What makes a mini-protein stick to CheD: a swap-by-swap walk through one design series

The target is the probable chemoreceptor glutamine deamidase CheD from Acidobacteriota, and the sequence shown may be one domain of a longer protein. CheD enzymes modify chemoreceptors, the proteins bacteria use to sense chemicals around them. The surface that the binder covers is a mostly greasy patch built from strands, loops and helix ends, dotted with a few polar and charged spots. The binder is a 65-residue bundle of four helices, and its first helix does most of the touching. Everything here, structures and binding outcomes alike, comes from computation; nothing was measured at the bench.

Target sequence: MSLTLTQEKESYMNFKRKTQSFNPAVLPMEYLPRIAYASDDKHARHYLIPGKIFAAAQPFAISTIVGSSVALCLWDSDHGIGGANHFMLPAGPEESENATRYANVANPTLLRRMLDLGARLNTLGARIFGGSLPAVTFGNTGDSVGDRNVQVVTAFLQTNGIRLLQSEVGGTHGRKLVFHTDDGHAWWEQL

Starting binder: FVDDLYLLFDFIESFGYLNDPDKYSEEEARKILKKKFKGLSDKEIDIFVFFFKNPKILEEFLEKF

On the target, the greasy ground includes Tyr47, Ile49, Pro50, Ile65, Met88, Leu89, Pro90, Val136, Phe138 and Val145. The polar landmarks are the loop at Ser68 and Ser69 and two positive residues, Arg101 and Arg148. In the starting model, the binder's helix 1 lays Tyr6, Phe9 and Tyr17 against greasy parts of this patch, while Asp10 and Glu13 reach the polar ones. Each design below is compared with the working design, meaning the best one so far.

The first design makes two swaps in helix 1: Asp10 to Glu and Glu13 to Gln. Asp10 sits against target Gly67 and hydrogen-bonds to both the backbone and the side chains of Ser68 and Ser69. Glu13 rests on Met88 and forms a salt bridge with Arg101. The pair is predicted to bind more weakly, so the starting binder stays the working design. The model gives no reliable placement for either new side chain. A likely factor is that Gln has no charge to pair with Arg101, but the two swaps can't be separated.

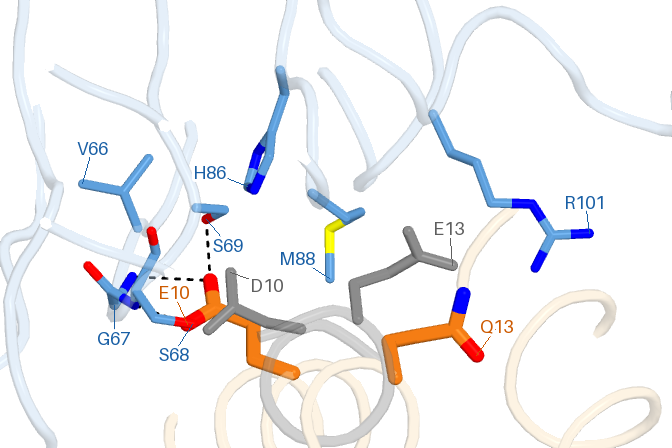
Close-up of Asp10 to Glu and Glu13 to Gln, with the old side chains in gray, the new ones in orange and target residues including Ser68, Ser69, Met88 and Arg101 in blue. Each close-up shows one of several predicted models, with close polar atoms joined by dashes; some don't hold up in repeat predictions, and the text doesn't count them.

Next comes a single swap, Phe15 to Leu, also in helix 1. In the working design Phe15 has no lasting contact with the target, though it lies near Val136 and Phe138. The design is predicted to bind more weakly and is set aside. Leu15 has no dependable modelled position, so the contacts don't say why the ring matters here.

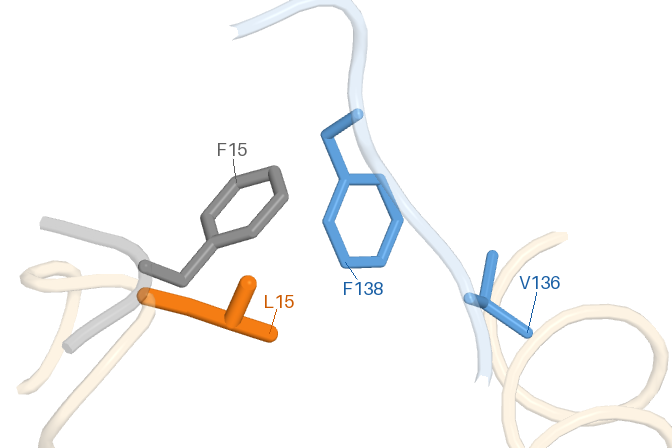
Close-up of Phe15 to Leu near target residues Val136 and Phe138.

Another single swap follows: Leu18 to Glu, near the end of helix 1. Leu18 packs against target Val145, a greasy residue with Arg148 close by. This design is predicted to bind more tightly and becomes the working design. Glu18 now forms a salt bridge with Arg148, and the binder resettles a little: Tyr17 gains a hydrogen bond to the backbone of Ala91, Ile47 reaches Phe15 of the target, and Phe61 reaches Phe22. The probable reason is charge, a negative side chain meeting a positive one.

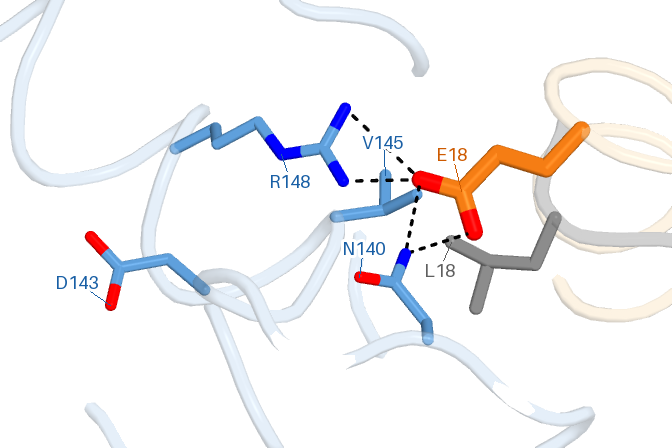
Close-up of Leu18 to Glu, with target residues Asn140, Asp143, Val145 and Arg148.

The next design combines Glu13 to Ala in helix 1 with Glu59 to Gln and Phe61 to Met in helix 4. Glu13 still touches Met88 and pairs with Arg101. Glu59 pairs with the same arginine and hydrogen-bonds to Asn98, while Phe61 packs on Phe22 and Pro24. The trio is predicted to bind much more weakly, and the working design stands. None of the three new side chains has a trustworthy placement. One plausible cause is that Arg101 loses both of its negative partners at once.

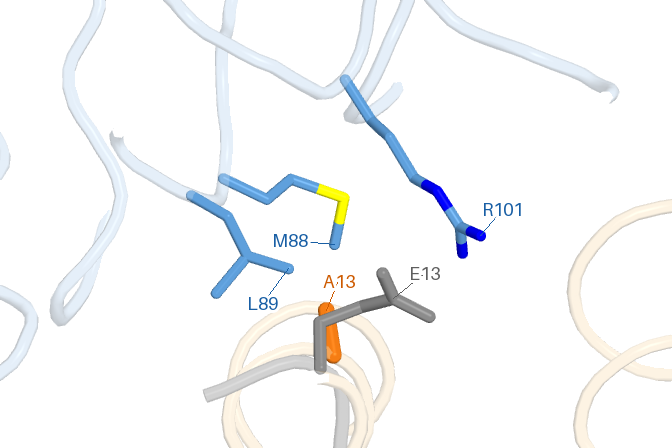
Close-up of Glu13 to Ala, with target residues Met88, Leu89 and Arg101.

Three swaps in helix 1 come together next: Phe9 to Met, Glu13 to Ile and Ser14 to Leu. Phe9 covers Pro50 and Met88, Glu13 holds Met88 and Arg101, and Ser14 sits on Val145. The result is predicted to bind much more weakly and is not kept. The model can't place the new side chains with any certainty. Ile13 is greasy and uncharged, so it can't replace the salt bridge to Arg101, which probably contributes; the share of the other two is unknown.

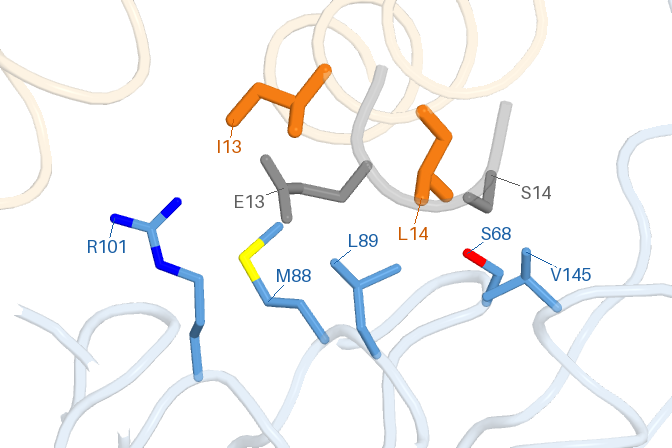
Close-up of Glu13 to Ile and Ser14 to Leu, with target residues Ser68, Met88, Leu89, Arg101 and Val145.

Now Asp3 to Leu and Phe15 to Val in helix 1 join Phe65 to Glu at the binder's last residue. Asp3 packs on Ile65 and makes a salt bridge with Lys176. Phe15, in the current pose, packs on Phe138, and Phe65 lies on Leu27 and Leu32. This design too is predicted to bind much more weakly, and it is dropped. No clear pose emerges for the new residues. Val is smaller than Phe and has no ring to set against Phe138, which may be part of the story, though the three swaps remain entangled.

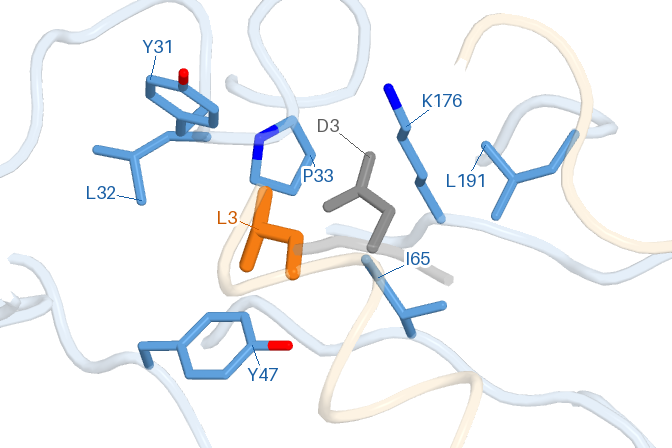
Close-up of Asp3 to Leu, with target residues including Tyr31, Ile65, Lys176 and Leu191.

The next pair is Lys36 to Gln in helix 2 and Phe61 to Asn in helix 4. Lys36 only grazes Leu133, Pro134 and Ala135, while Phe61 packs on Phe22 and Pro24. Together they are predicted to bind more tightly, and this becomes the working design. Gln36 packs on Pro134 and hydrogen-bonds to the backbone of Ala135. Asn61 hydrogen-bonds to the backbone of Ala25 and Leu27 and touches Val26 and Leu27. As the pose shifts, Phe1 and Leu5 pick up Tyr31 and Phe50 picks up Pro24, while Ile47 loses Phe15 of the target and Phe65 loses Leu27. Short polar amides seem to suit exposed backbone here, but nothing shows which swap helps more.

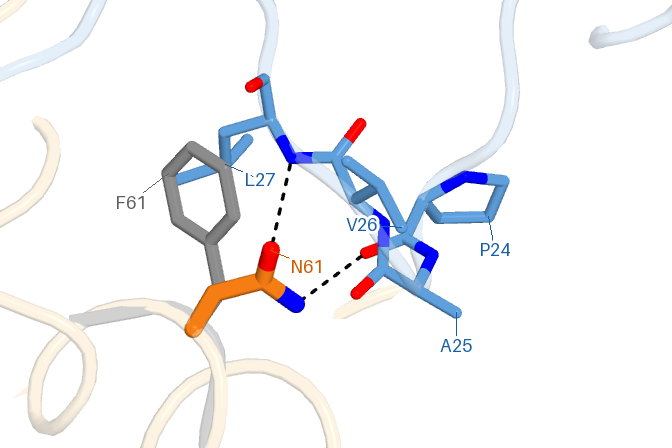
Close-up of Phe61 to Asn, the old binder laid onto the new pose, with target residues Pro24, Ala25, Val26 and Leu27.

Phe15 returns alone, this time as Phe15 to Ile. The Phe lies on the target's Phe138, one aromatic ring near another. The swap is predicted to bind much more weakly, and the working design keeps its Phe. Ile15 still touches Phe138, and Gln36 even adds a hydrogen bond to the backbone of Val136, but Leu5 lets go of Tyr31 and Tyr6 of Pro33. The likeliest reading is that a smaller side chain without a ring is a poorer match for Phe138.

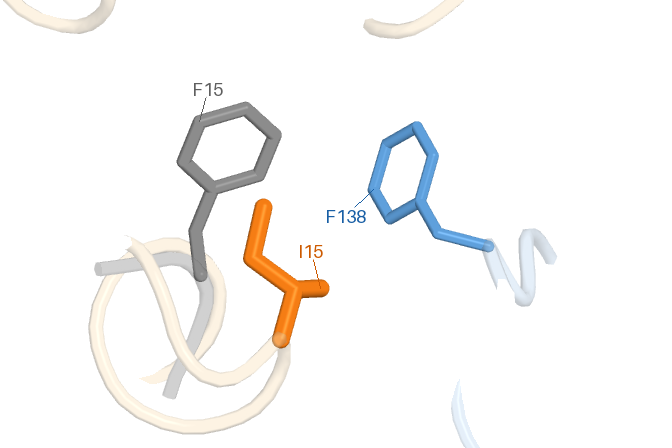
Close-up of Phe15 to Ile against target residue Phe138.

Then come Phe11 to Lys and Glu13 to Lys in helix 1, with Ile57 to Leu in helix 4. Phe11 packs on Phe138, Glu13 keeps its hold on Met88 and Arg101, and Ile57 touches Ala25. The design is predicted to bind much more weakly and goes no further. The new side chains have no firm position. Lys13 would put a positive charge near the positive Arg101, a probable source of trouble, although Lys11 on a greasy spot could matter as well.

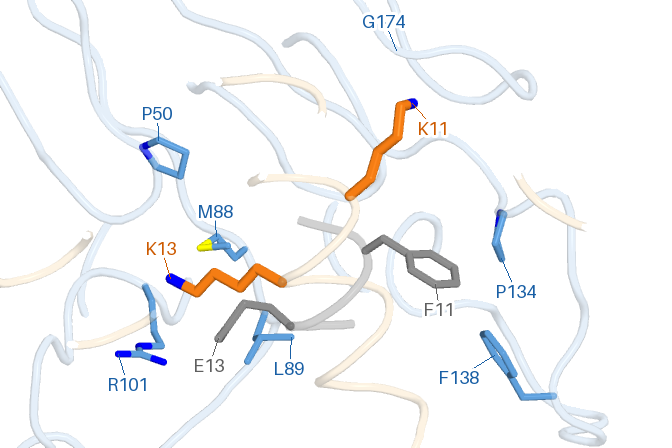
Close-up of Phe11 to Lys and Glu13 to Lys, the variant laid onto the earlier design's pose, with target residues including Met88, Arg101, Pro134 and Phe138.

A gentler pair follows: Glu13 to Asp in helix 1 and Ile47 to Val in helix 3. The first keeps the negative charge beside Arg101, and the second trims a greasy residue that packs on Phe22. Even so, the design is predicted to bind much more weakly, and the working design is unchanged. Asp13 still touches Met88 and pairs with Arg101, while Val47 moves to Phe15 of the target. Phe50 gains Tyr12, but Phe1 and Leu5 lose Tyr31 and Tyr6 loses Pro33. These contacts don't account for so large a drop.

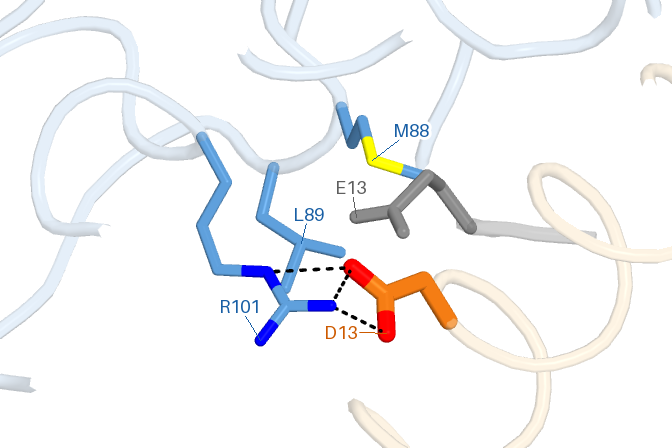
Close-up of Glu13 to Asp, with target residues Met88, Leu89 and Arg101.

The next three swaps are Leu5 to Met and Glu18 to Ala in helix 1, plus Ile32 to Thr in helix 2. Leu5 packs on Tyr31, and Ile32 on Val136. Glu18 hydrogen-bonds to Asn140 and pairs with Arg148. The set is predicted to bind much more weakly and is discarded. Where the new side chains settle is unclear in the model. Ala has no charge to offer Arg148, a reasonable partial explanation, but the other two swaps may share the cost.

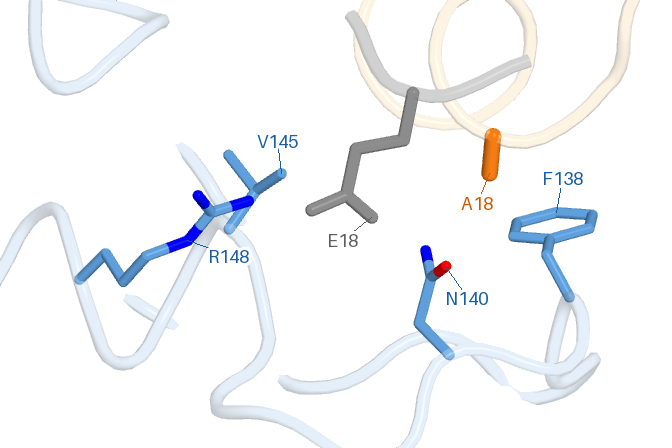
Close-up of Glu18 to Ala, the variant laid onto the earlier design's pose, with target residues Phe138, Asn140, Val145 and Arg148.

Val2 to Ile is a lone swap at the start of helix 1, where Val2 packs on Tyr31. Its predicted binding is about the same, and the working design keeps Val2. Ile2 touches Tyr31 just as Val2 does. The two side chains are both greasy and differ little in size, which probably explains the flat result.

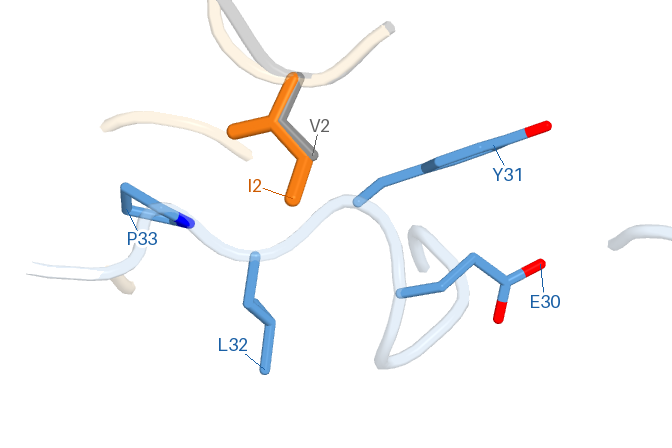
Close-up of Val2 to Ile, with target residues Glu30, Tyr31, Leu32 and Pro33.

Three helices change at once in the next design: Glu26 to Arg in helix 2, Ile47 to Gly in helix 3 and Glu59 to Ser in helix 4. Glu26 has no stable target contact, Ile47 packs on Phe22, and Glu59 forms a salt bridge with Arg101. Predicted binding hardly moves, so the design is not carried forward. Arg26 gains a salt bridge with the target's Glu8, Gly47 has only a faint contact with Phe15, and Ser59 holds nothing steadily. Phe50 gains Tyr12, while Leu5, Leu7 and Phe51 lose Tyr31, Gly174 and Leu27. Gains and losses may cancel, with the new charge pair on the credit side.

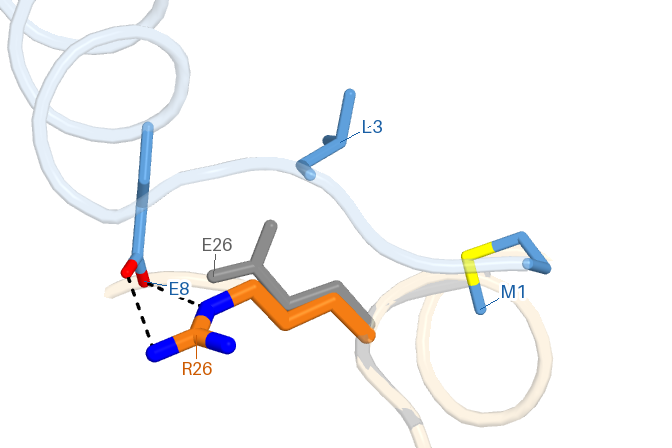
Close-up of Glu26 to Arg, the old binder laid onto the new pose, with target residues Met1, Leu3 and Glu8.

Leu5 to Val and Phe11 to Val, both in helix 1, are then tried with Glu63 to Ile in helix 4. Leu5 packs on Tyr31 and Phe11 on Phe138, while Glu63 makes light contact with Ile49, Lys52 and Asn98. The trio is predicted to bind much more weakly, and the working design holds. The model is unsure of all three new side chains. Val11 is smaller than Phe and lacks its ring, so weaker cover of Phe138 is a fair guess, no more.

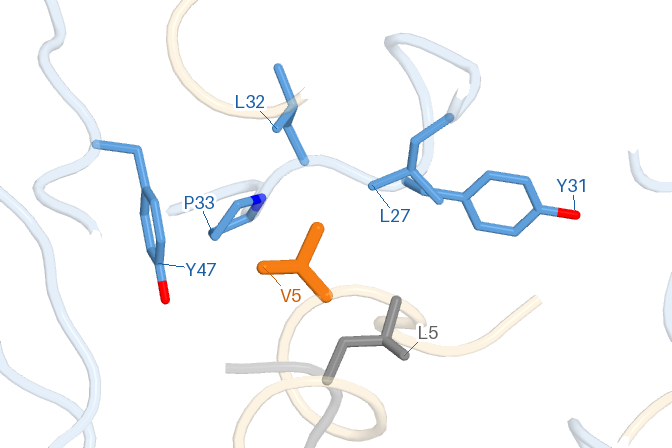
Close-up of Leu5 to Val, with target residues including Leu27, Tyr31, Pro33 and Tyr47.

The following design takes Tyr6 to Arg in helix 1, Ile47 to Glu in helix 3 and Phe65 to Ile at the tail. Tyr6 nestles among Pro33, Tyr47, Pro50 and Ile65. Ile47 packs on Phe22, and Phe65 on Leu32, Pro33 and Ile49. The combination is predicted to bind much more weakly and is rejected. The new residues can't be located reliably. Placing a charged Arg where an aromatic ring met mostly greasy neighbors is a likely problem, though not an isolated one.

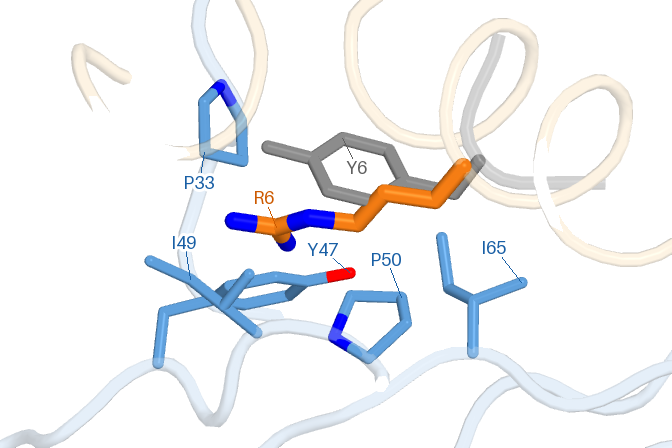
Close-up of Tyr6 to Arg, the variant laid onto the earlier design's pose, with target residues Pro33, Tyr47, Ile49, Pro50 and Ile65.

Glu13 to Lys appears again, now with Ile57 to Lys in helix 4. Glu13 has its usual contacts, Met88 and Arg101, and Ile57 packs on Ala25. The design is predicted to bind much more weakly, leaving the working design in place. Neither lysine gets a clear placement. Like charges at Lys13 and Arg101 probably hurt, and a charge in place of greasy Ile57 may add to it.

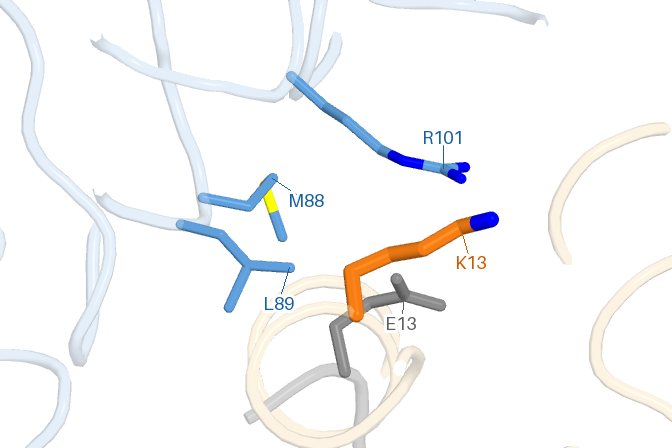
Close-up of Glu13 to Lys, with target residues Met88, Leu89 and Arg101.

Two swaps at the start of helix 1, Asp3 to Asn and Asp4 to Lys, are joined by Ile47 to Leu in helix 3. Asp3 packs on Ile65 and Leu191 and pairs with Lys176, Asp4 has no settled target contact, and Ile47 packs on Phe22. The trio is predicted to bind far more tightly and becomes the working design. Asn3 keeps Ile65 and Leu191 but gives up the salt bridge. Neither Lys4 nor Leu47 holds the target steadily. In the shifted pose Leu62 gains Ile49, while Phe1, Val2 and Leu5 all leave Tyr31. On paper more contacts are lost than gained, so the contacts don't explain the improvement, and no single swap can claim it.

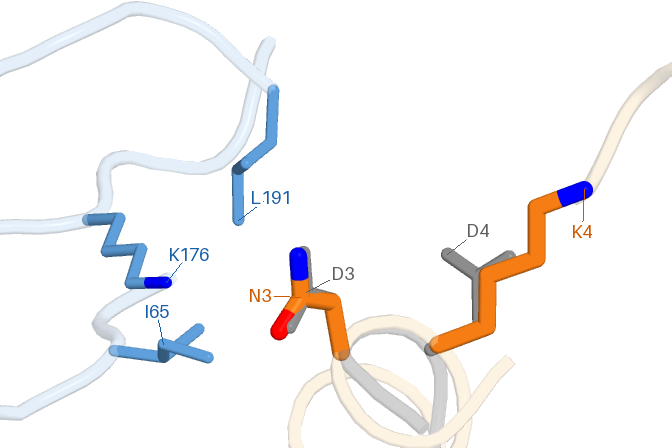
Close-up of Asp3 to Asn and Asp4 to Lys, with target residues Ile65, Lys176 and Leu191.

Another pair in helix 1 is Phe9 to His and Tyr17 to Trp. Phe9 packs on Pro50 and Met88. Tyr17 packs on Leu89 and Pro90 and hydrogen-bonds to the backbone of Ala91. The pair is predicted to bind much more weakly and is not adopted. His9 keeps Pro50 but loses Met88. Trp17 keeps Leu89 and Pro90 and adds Val145, yet loses the hydrogen bond. Phe11 gains Pro134, and Leu62 loses Ile49. The more polar His is probably a poorer partner for greasy Met88, but the damage can't be divided between the swaps.

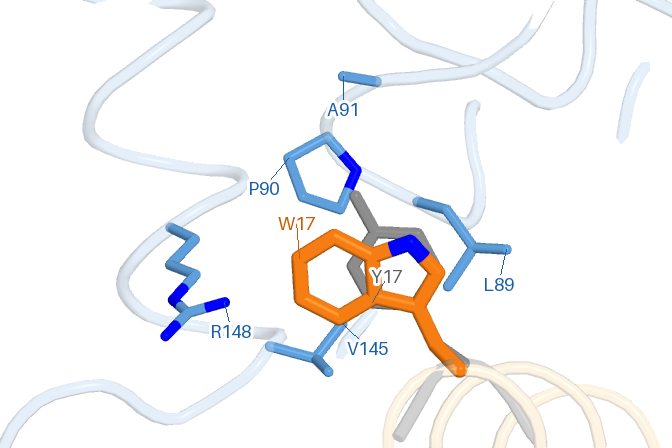
Close-up of Tyr17 to Trp, the old binder laid onto the new pose, with target residues Leu89, Pro90, Ala91, Val145 and Arg148.

The best design overall is therefore the one carrying Asn3, Lys4, Glu18, Gln36, Leu47 and Asn61, and it is predicted to bind far more tightly than the starting binder.

Final binder: FVNKLYLLFDFIESFGYENDPDKYSEEEARKILKKQFKGLSDKEIDLFVFFFKNPKILEENLEKF

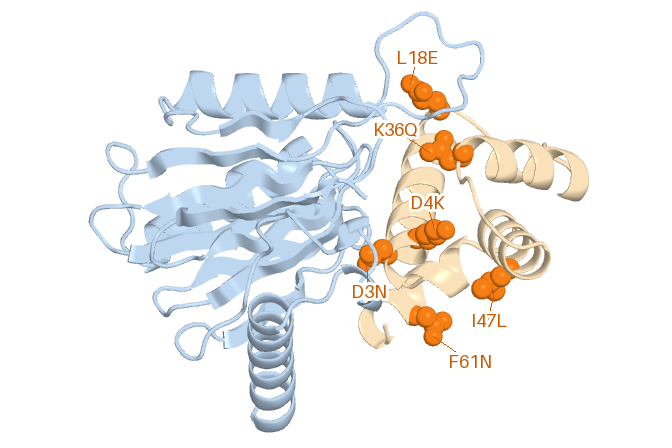
The whole final complex, with the target in pale blue, the binder in pale orange and the side chains that differ from the start as orange spheres.

What the predictions favor is a first helix that matches greasy with greasy and charge with opposite charge. Phe15 has the clearest case for an aromatic side chain: Leu and Ile each fare worse on their own, and Val does so in company. Tyr6 and Phe9 cover Pro50 and its greasy neighbors, and Tyr17 combines a ring on Leu89 and Pro90 with a hydrogen bond to the backbone of Ala91. The swaps tried at these three all sit in weaker designs, though never alone.

For charge, position 18 wants a negative side chain facing Arg148, and the Leu to Glu swap shows this by itself. Position 13 appears to want Glu specifically, opposite Arg101: Gln, Ala, Ile, Lys and even Asp all appear in weaker designs, always alongside other swaps. Asp10 suits the Ser68 and Ser69 loop, and its one replacement, the longer Glu, came in a weaker pair. At position 36, Gln offers a hydrogen bond to the backbone of Ala135, though its benefit is not separated from that of Asn61, whose own contacts are absent from the final interface.

Other places look more forgiving. Val2 and Ile2 are equivalent, Glu59 gives way to Ser in a design that holds level, and neither the salt bridge to Lys176 nor the contacts with Tyr31 are needed in the best design. The things to avoid are positive charge near Arg101, small or ringless side chains against Phe138, and charge in the greasy pocket around Tyr47, Pro50 and Ile65, this last with the caution that it was only seen in a mixed design.